Engineer: The target is a phosphopantetheine-binding protein from an unclassified Streptomyces, with this sequence: MTNAIDRTTALEAIRVALADRPHLAHLGELSPEVGLGEAGMDSLDLIIVFSHFEEKWEIEFDNEEVDPLGFDSLADLADALAARVSGAGSTA

The starting design is a 68-residue minibinder: SIREKKQRLKDNEAYMAGLKERIEKTEGSREAKRLKRRFALMEKYYNIAKAMVKRMAAENGEEDEENN

Folding the sequences together gives this model.
Amino acid sequence: MTNAIDRTTALEAIRVALADRPHLAHLGELSPEVGLGEAGMDSLDLIIVFSHFEEKWEIEFDNEEVDPLGFDSLADLADALAARVSGAGSTA
Amino acid sequence: SIREKKQRLKDNEAYMAGLKERIEKTEGSREAKRLKRRFALMEKYYNIAKAMVKRMAAENGEEDEENN
């Protein structure tokens, strides 16, 4: 298991997490620079993403971290999540 | 619109119902524990959104009744 992931990997994981959400079927076609609200994400969608990352990389997020206003875009969200995954797998 | 918000609530209800069934079927597992915590947060935000839509619908309903 790698200790680090990049933005591209995080974006794919976001898309996988939200694959079952009908209103987000076109998420993969959007520029990563779009805002979360512009992409159509609500609070539940964000929780689903965070839950997916918790399960896949065995990390735990505080409820306060799940804040749609804390991220300017899908890319920003992906970078933040990638940093948490990379930080959780600290180097020796 | 109110119709779009009501549709989103229905979609969110369906997602949460499926998740609840998965949690119950995996009772006692580490996965079930993690999902229960996330389900509780989902339920909190779902209820907030539902209350907002219910209030908006009541206000529009009152306006419609005045016209008729």
């Amino acid at each position: 298991m790698t200790n680090a992931i990049d933005r591209t990997t995080a974006l794919e994981a976001i898309r996988v997490a939200l694959a079952d959400r009908p209103h987000l079927a076109h998420l993969g076609e959007l520029s990563p620079e779009v805002g979360l609200g512009e992409a159509g994400m609500d609070s539940l969608d964000l929780i689903i993403v965070f839950s997916h990352f918790e399960e896949k990389w065995e990390i735990e997020f505080d409820n306060e971290e799940v804040d749609p206003l804390g991220f300017d875009s899908l890319a920003d969200l992906a970078d933040a999540l990638a940093a948490r995954v990379s930080g959780a797998g600290s180097t020796a | 619109s109110i119709r779009e918000k009501k549709q989103r609530l229905k979609d969110n209800e369906a997602y949460m119902a499926g998740l609840k069934e998965r949690i119950e079927k995996t009772e006692g597992s580490r996965e079930a524990k993690r999902l229960k915590r996330r389900f509780a947060l989902m339920e909190k935000y779902y209820n907030i959104a539902k209350a907002m839509v219910k209030r908006m619908a009541a206000e529009n309903g009152e306006e419609d009744e005045e016209n008729n």

Where does it sit?

Analyst: Its two helices cover a hydrophobic patch formed by the target's Leu44, Ile47 and Ile48. Target Arg21 and Asp42 lie on one side, and the acidic Glu54, Glu55 and Glu60 on the other. All structures and binding changes here are computed, not measured.

Engineer: What happens with binder Asn12 to Ala, Arg38 to Leu and Leu41 to His?

Analyst: The calculation strongly disfavors this variant. Originally, Asn12 hydrogen-bonds to target Arg21 and Asp42, Arg38 forms a salt bridge with target Glu54, and Leu41 rests against target Ile47 and Val66. The variant cannot be placed reliably, and no single mutation can be blamed.

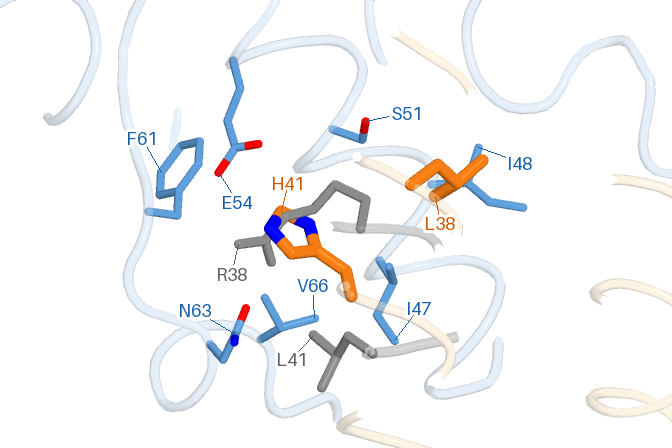
Arg38 to Leu and Leu41 to His are shown with old side chains gray, new ones orange and target residues, including Ile47 and Glu54, blue. Dashes in these pictures mark polar contacts in a single prediction; the discussion ignores those that don't recur across predictions.

Engineer: From the start again, what about Asn12 to Asp, Leu19 to Phe, Arg22 to Lys and Leu41 to Gln?

Analyst: The predicted effect is positive, making this the best design so far. Asp12 gains a salt bridge with target Arg21, though it sits near the like charge of target Asp42. Phe19 reaches target Ser51, where leucine had no steady contact, and Lys22 preserves the bridge to target Glu55. Gln41 loses target Val66 but hydrogen-bonds to the backbone of target Asn63. Binder Asp11 also picks up target Arg21 and Pro22. All four mutations carry forward, their separate contributions unknown.

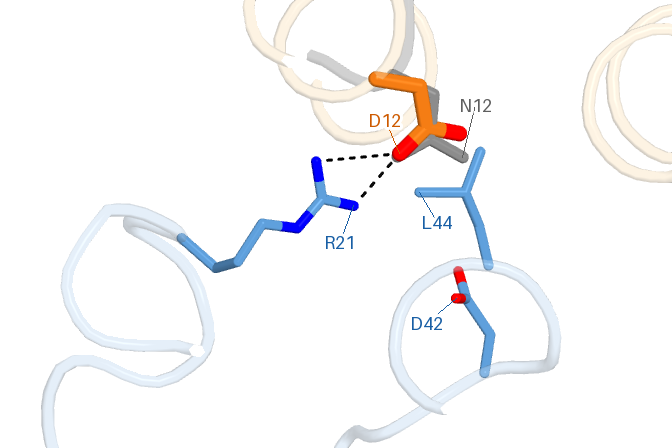
Asn12 to Asp is shown with target Arg21, Asp42 and Leu44.

Engineer: And Arg8 to Tyr, Arg34 to Lys and Arg38 to Tyr?

Analyst: They are heavily disfavored, with no dependable pose. Tyrosine cannot reproduce the salt bridges from Arg8 to target Asp42 and from Arg38 to target Glu54, which may explain it. Arg34's contact with target Glu60 could also matter.

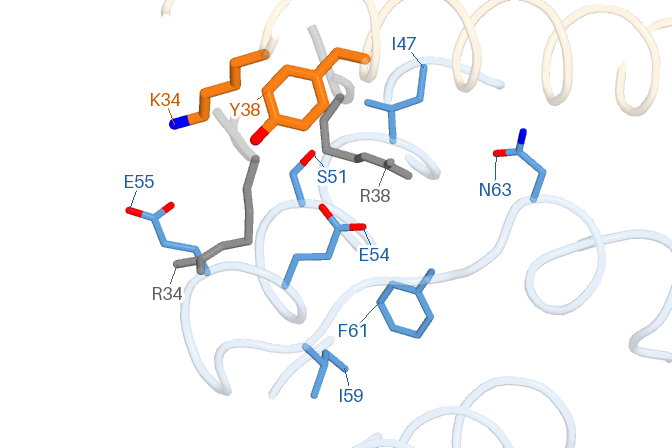
Arg38 to Tyr and Arg34 to Lys appear with target Ile47, Glu54 and Glu55.

Engineer: How does Met42 to Tyr fare alone?

Analyst: Its predicted effect is negative. Like methionine, tyrosine touches target Leu44, Ile47 and Ile48, and it adds a hydrogen bond to target Arg21. But binder Asp11 loses its backbone bond to that arginine, and Phe19 leaves target Ser51. The rigid ring may fit this patch less easily than a flexible chain.

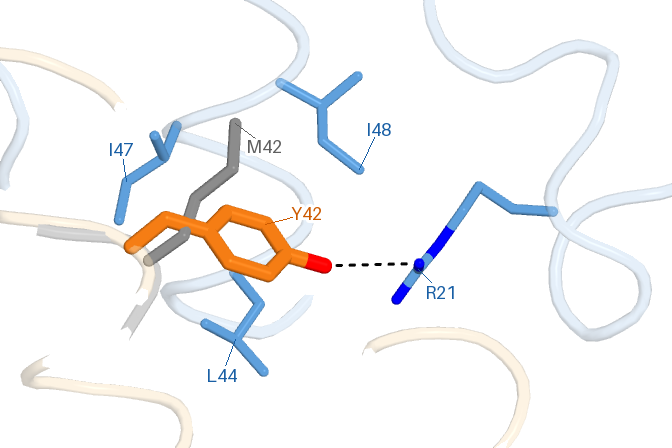
Met42 to Tyr is shown with target Arg21, Leu44, Ile47 and Ile48.

Engineer: What about Arg38 to Glu?

Analyst: The calculation disfavors it. Arginine lies along target Ile47, Ser51 and Glu54, pairs with that glutamate, and hydrogen-bonds to target Asn63 and the Phe61 backbone. The replacement keeps a favorable contact only with Ser51 and brings negative charge near Glu54, so lost bonds and repulsion probably both contribute.

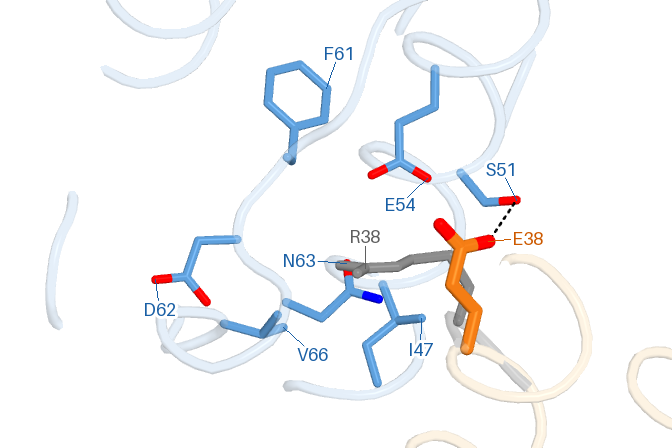
Arg38 to Glu appears with target Ser51, Glu54, Phe61 and Asn63.

Engineer: Suppose the mutations are Asp12 to Glu, Arg34 to Tyr and Gln41 to Thr.

Analyst: The predicted effect is strongly negative. Beforehand, Asp12 pairs with target Arg21, Arg34 touches target Glu60, and Gln41 bonds to the backbone of target Asn63. Altered side-chain reach could upset these contacts, but without a trustworthy pose that is conjecture.

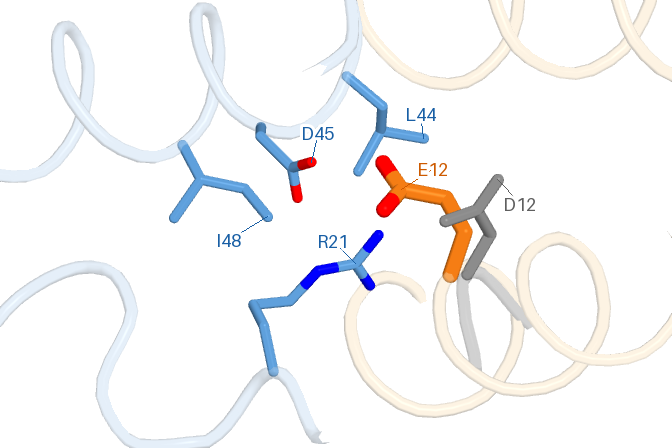
Asp12 to Glu is shown near target Arg21, Leu44 and Asp45, with the variant laid onto the earlier design's pose.

Engineer: What of Arg8 to Ser, Glu31 to Asn, Leu35 to Gln and Arg38 to His?

Analyst: This variant is disfavored by a wide margin. Ser8 only grazes target Asp42, losing the salt bridge. His38 hydrogen-bonds to target Ser51 and Glu54 but lacks arginine's charge pairing and reach. Asn31 and Gln35 hardly meet target Glu55, and any relief from removing Glu31's like charge is evidently outweighed.

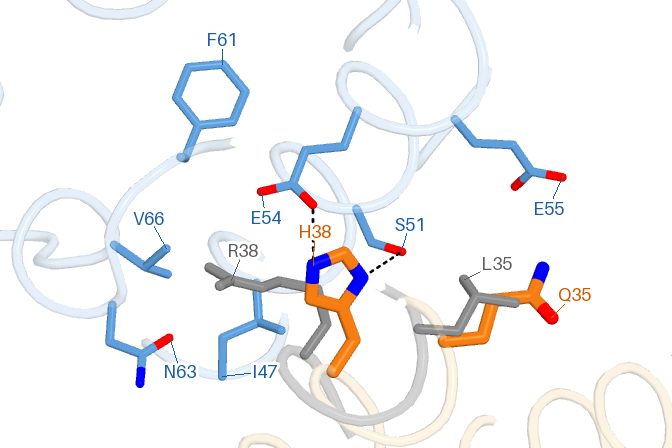
Arg38 to His and Leu35 to Gln appear with target Ser51, Glu54 and Glu55.

Engineer: And Arg8 to Lys, Arg38 to Gly and Met42 to Ala?

Analyst: They have a large negative predicted effect, and no reliable placement emerges. Lysine retains the charge that paired with target Asp42, but glycine removes Arg38's bonding network and may weaken the helix. Alanine offers little to cover the hydrophobic patch beneath Met42. These effects cannot be separated.

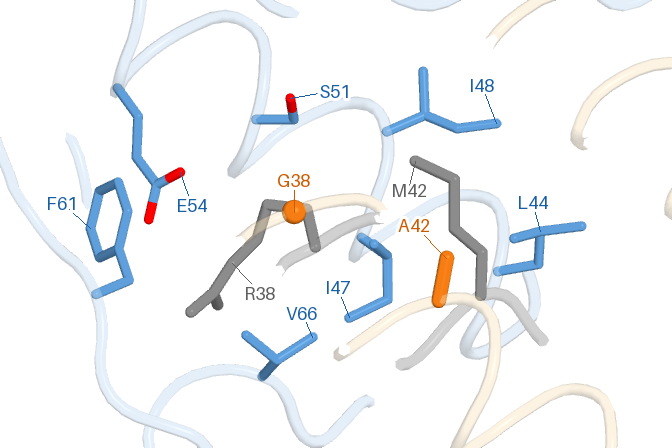
Arg38 to Gly and Met42 to Ala are shown with target Leu44, Ile47, Ile48 and Glu54.

Engineer: What does Arg37 to Trp do?

Analyst: It is disfavored by the calculation. The salt bridge to target Glu60 disappears, tryptophan finds no steady partner, and binder Arg38 loses its packing against target Glu54. This acidic edge seems to prefer positive charge to aromatic bulk.

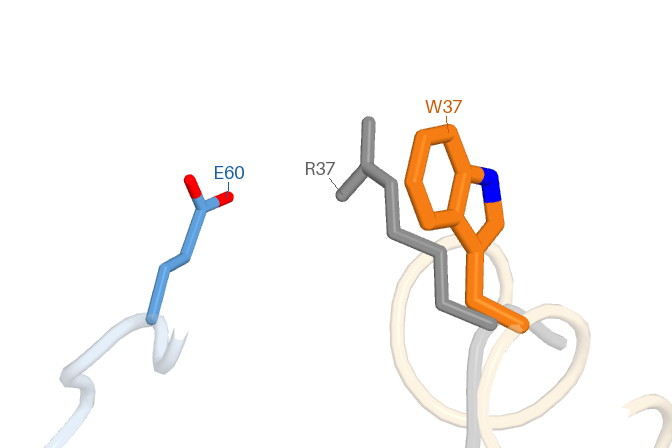
Arg37 to Trp appears with target Glu60.

Engineer: How about Lys33 to Arg?

Analyst: The calculation favors it, and Arg33 joins the best design so far. Neither side chain steadily touches the target, so the contacts do not explain the gain.

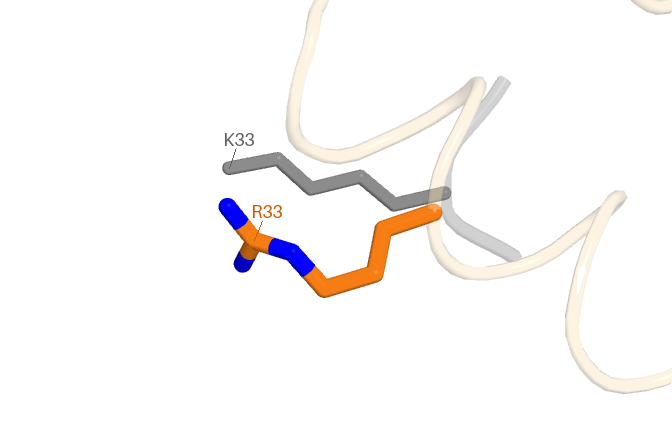
Lys33 to Arg is shown with no target residue close enough to draw.

Engineer: What follows from Arg8 to Gln, Asp11 to Glu, Tyr15 to Phe and Lys22 to Arg?

Analyst: The predicted effect is sharply negative. Gln8 replaces the salt bridge to target Asp42 with a hydrogen bond, and Glu11 trades a backbone bond with target Arg21 for a bond to target His23. Phe15 still meets target Ile48, and Arg22 still pairs with target Glu55. That suggests trouble at positions 8 and 11, without isolating either.

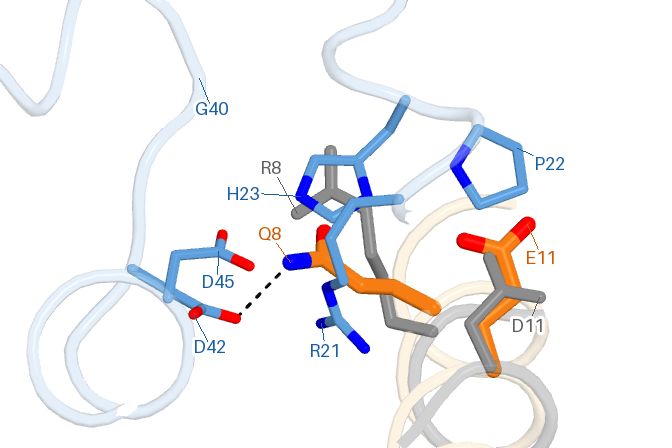
Arg8 to Gln and Asp11 to Glu appear with target Arg21, Pro22, His23 and Asp42.

Engineer: And Arg38 to Met?

Analyst: That is disfavored. Methionine lies against target Phe50, Ser51 and Glu54, but cannot supply arginine's salt bridge or its hydrogen bonds to target Phe61 and Asn63. Together with the glutamate result, this implies that the position needs a positive, hydrogen-bonding tip as well as length.

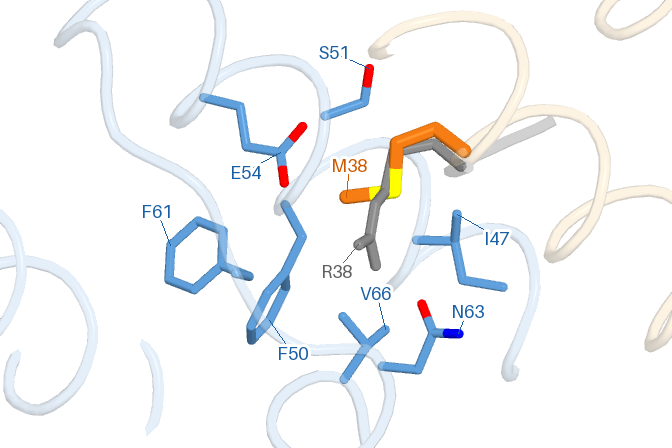
Arg38 to Met is shown with target Phe50, Ser51, Glu54 and Asn63.

Engineer: What happens with Leu9 to Val?

Analyst: The prediction is essentially unchanged. Neither residue has a lasting target contact from this spot on the first helix, and leucine stays.

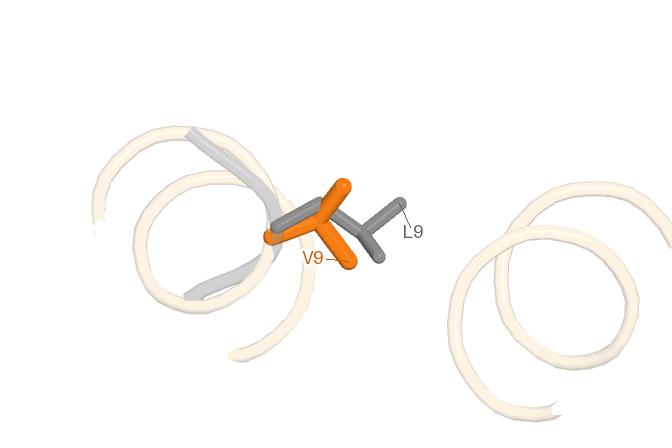
Leu9 to Val appears with no target residue near enough to draw.

Engineer: What about Asp12 to Asn, Glu27 to Lys and Lys44 to Leu?

Analyst: The combination is favored and becomes the best design so far. The restored Asn12 swaps the salt bridge with target Arg21 for a hydrogen bond and still touches target Leu44, while binder Asp11 loses its backbone bond to that arginine. Removing negative charge beside target Asp42 may help. Binder positions 27, in a loop, and 44, on the second helix, have no steady target contact before or after, but could contribute indirectly.

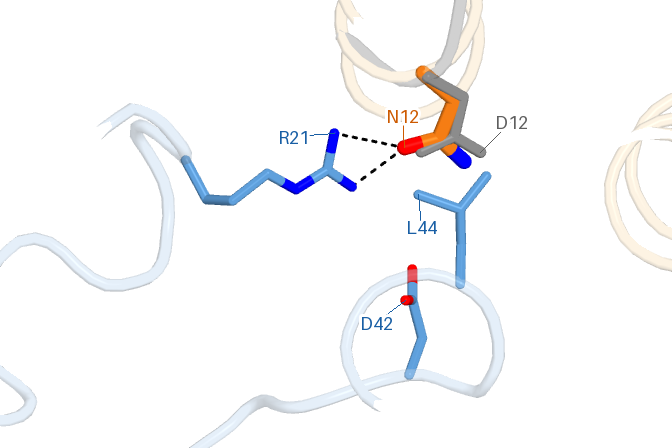
Asp12 to Asn is shown with target Arg21, Asp42 and Leu44.

Engineer: How does binder Glu63 to Asp fare?

Analyst: Its predicted effect is about neutral. This loop position has no regular target partner with either acid, and glutamate is retained.

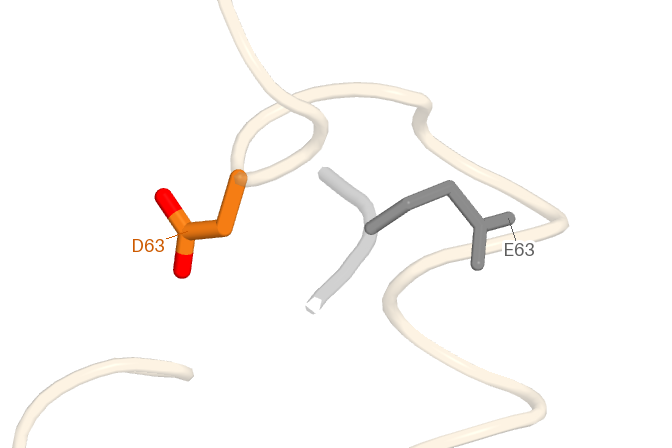
Glu63 to Asp is shown with the old binder laid onto the new pose and no target residue close enough to draw.

Engineer: And Lys10 to Arg?

Analyst: The calculation shows no clear preference. Neither side chain engages the target steadily from this first-helix position, so lysine stays.

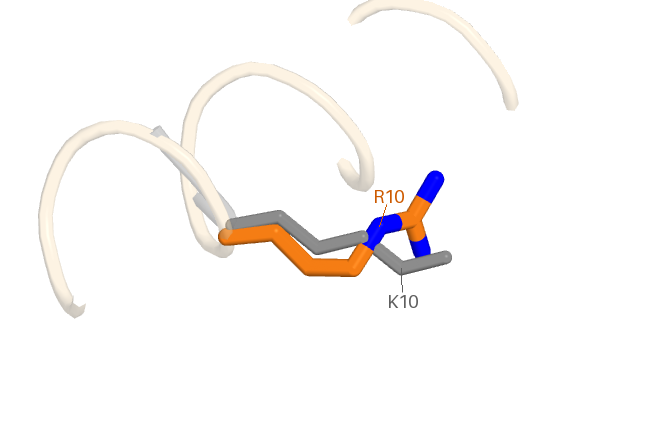
Lys10 to Arg appears with no target residue within drawing range.

Engineer: Which design is best overall?

Analyst: It carries Leu19 to Phe, Arg22 to Lys, Glu27 to Lys, Lys33 to Arg, Leu41 to Gln and Lys44 to Leu. The calculation strongly favors it over the start, and its interface is confidently predicted. Its sequence is: SIREKKQRLKDNEAYMAGFKEKIEKTKGSREARRLKRRFAQMELYYNIAKAMVKRMAAENGEEDEENN

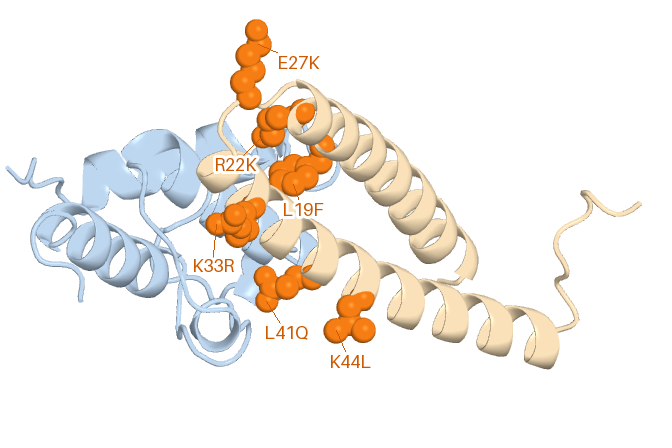
The whole final complex shows the target in pale blue, the binder in pale orange and side chains that differ from the start as orange spheres.

Engineer: What does this target want from a binder?

Analyst: The predictions favor a hydrophobic center flanked by positive charges. Binder Tyr15, Met16, Met42 and Tyr45 cover the target's Leu44, Ile47 and Ile48, with Phe19 alongside on target Ser51. At binder position 42, flexible methionine is preferred to tyrosine.

Single mutations support arginine at binder position 38, reaching target Glu54, Phe61 and Asn63, and at 37, facing target Glu60. Evidence is less direct, coming only from combined mutations, for Arg8 opposite target Asp42, a positive residue at 22 opposite target Glu55, and the neutral amides Asn12 and Gln41 bonding to target Arg21 and Asn63, respectively. The predictions argue against removing those salt bridges, putting an acid beside target Glu54, or trading a charged partner of the acidic rim for hydrophobic bulk.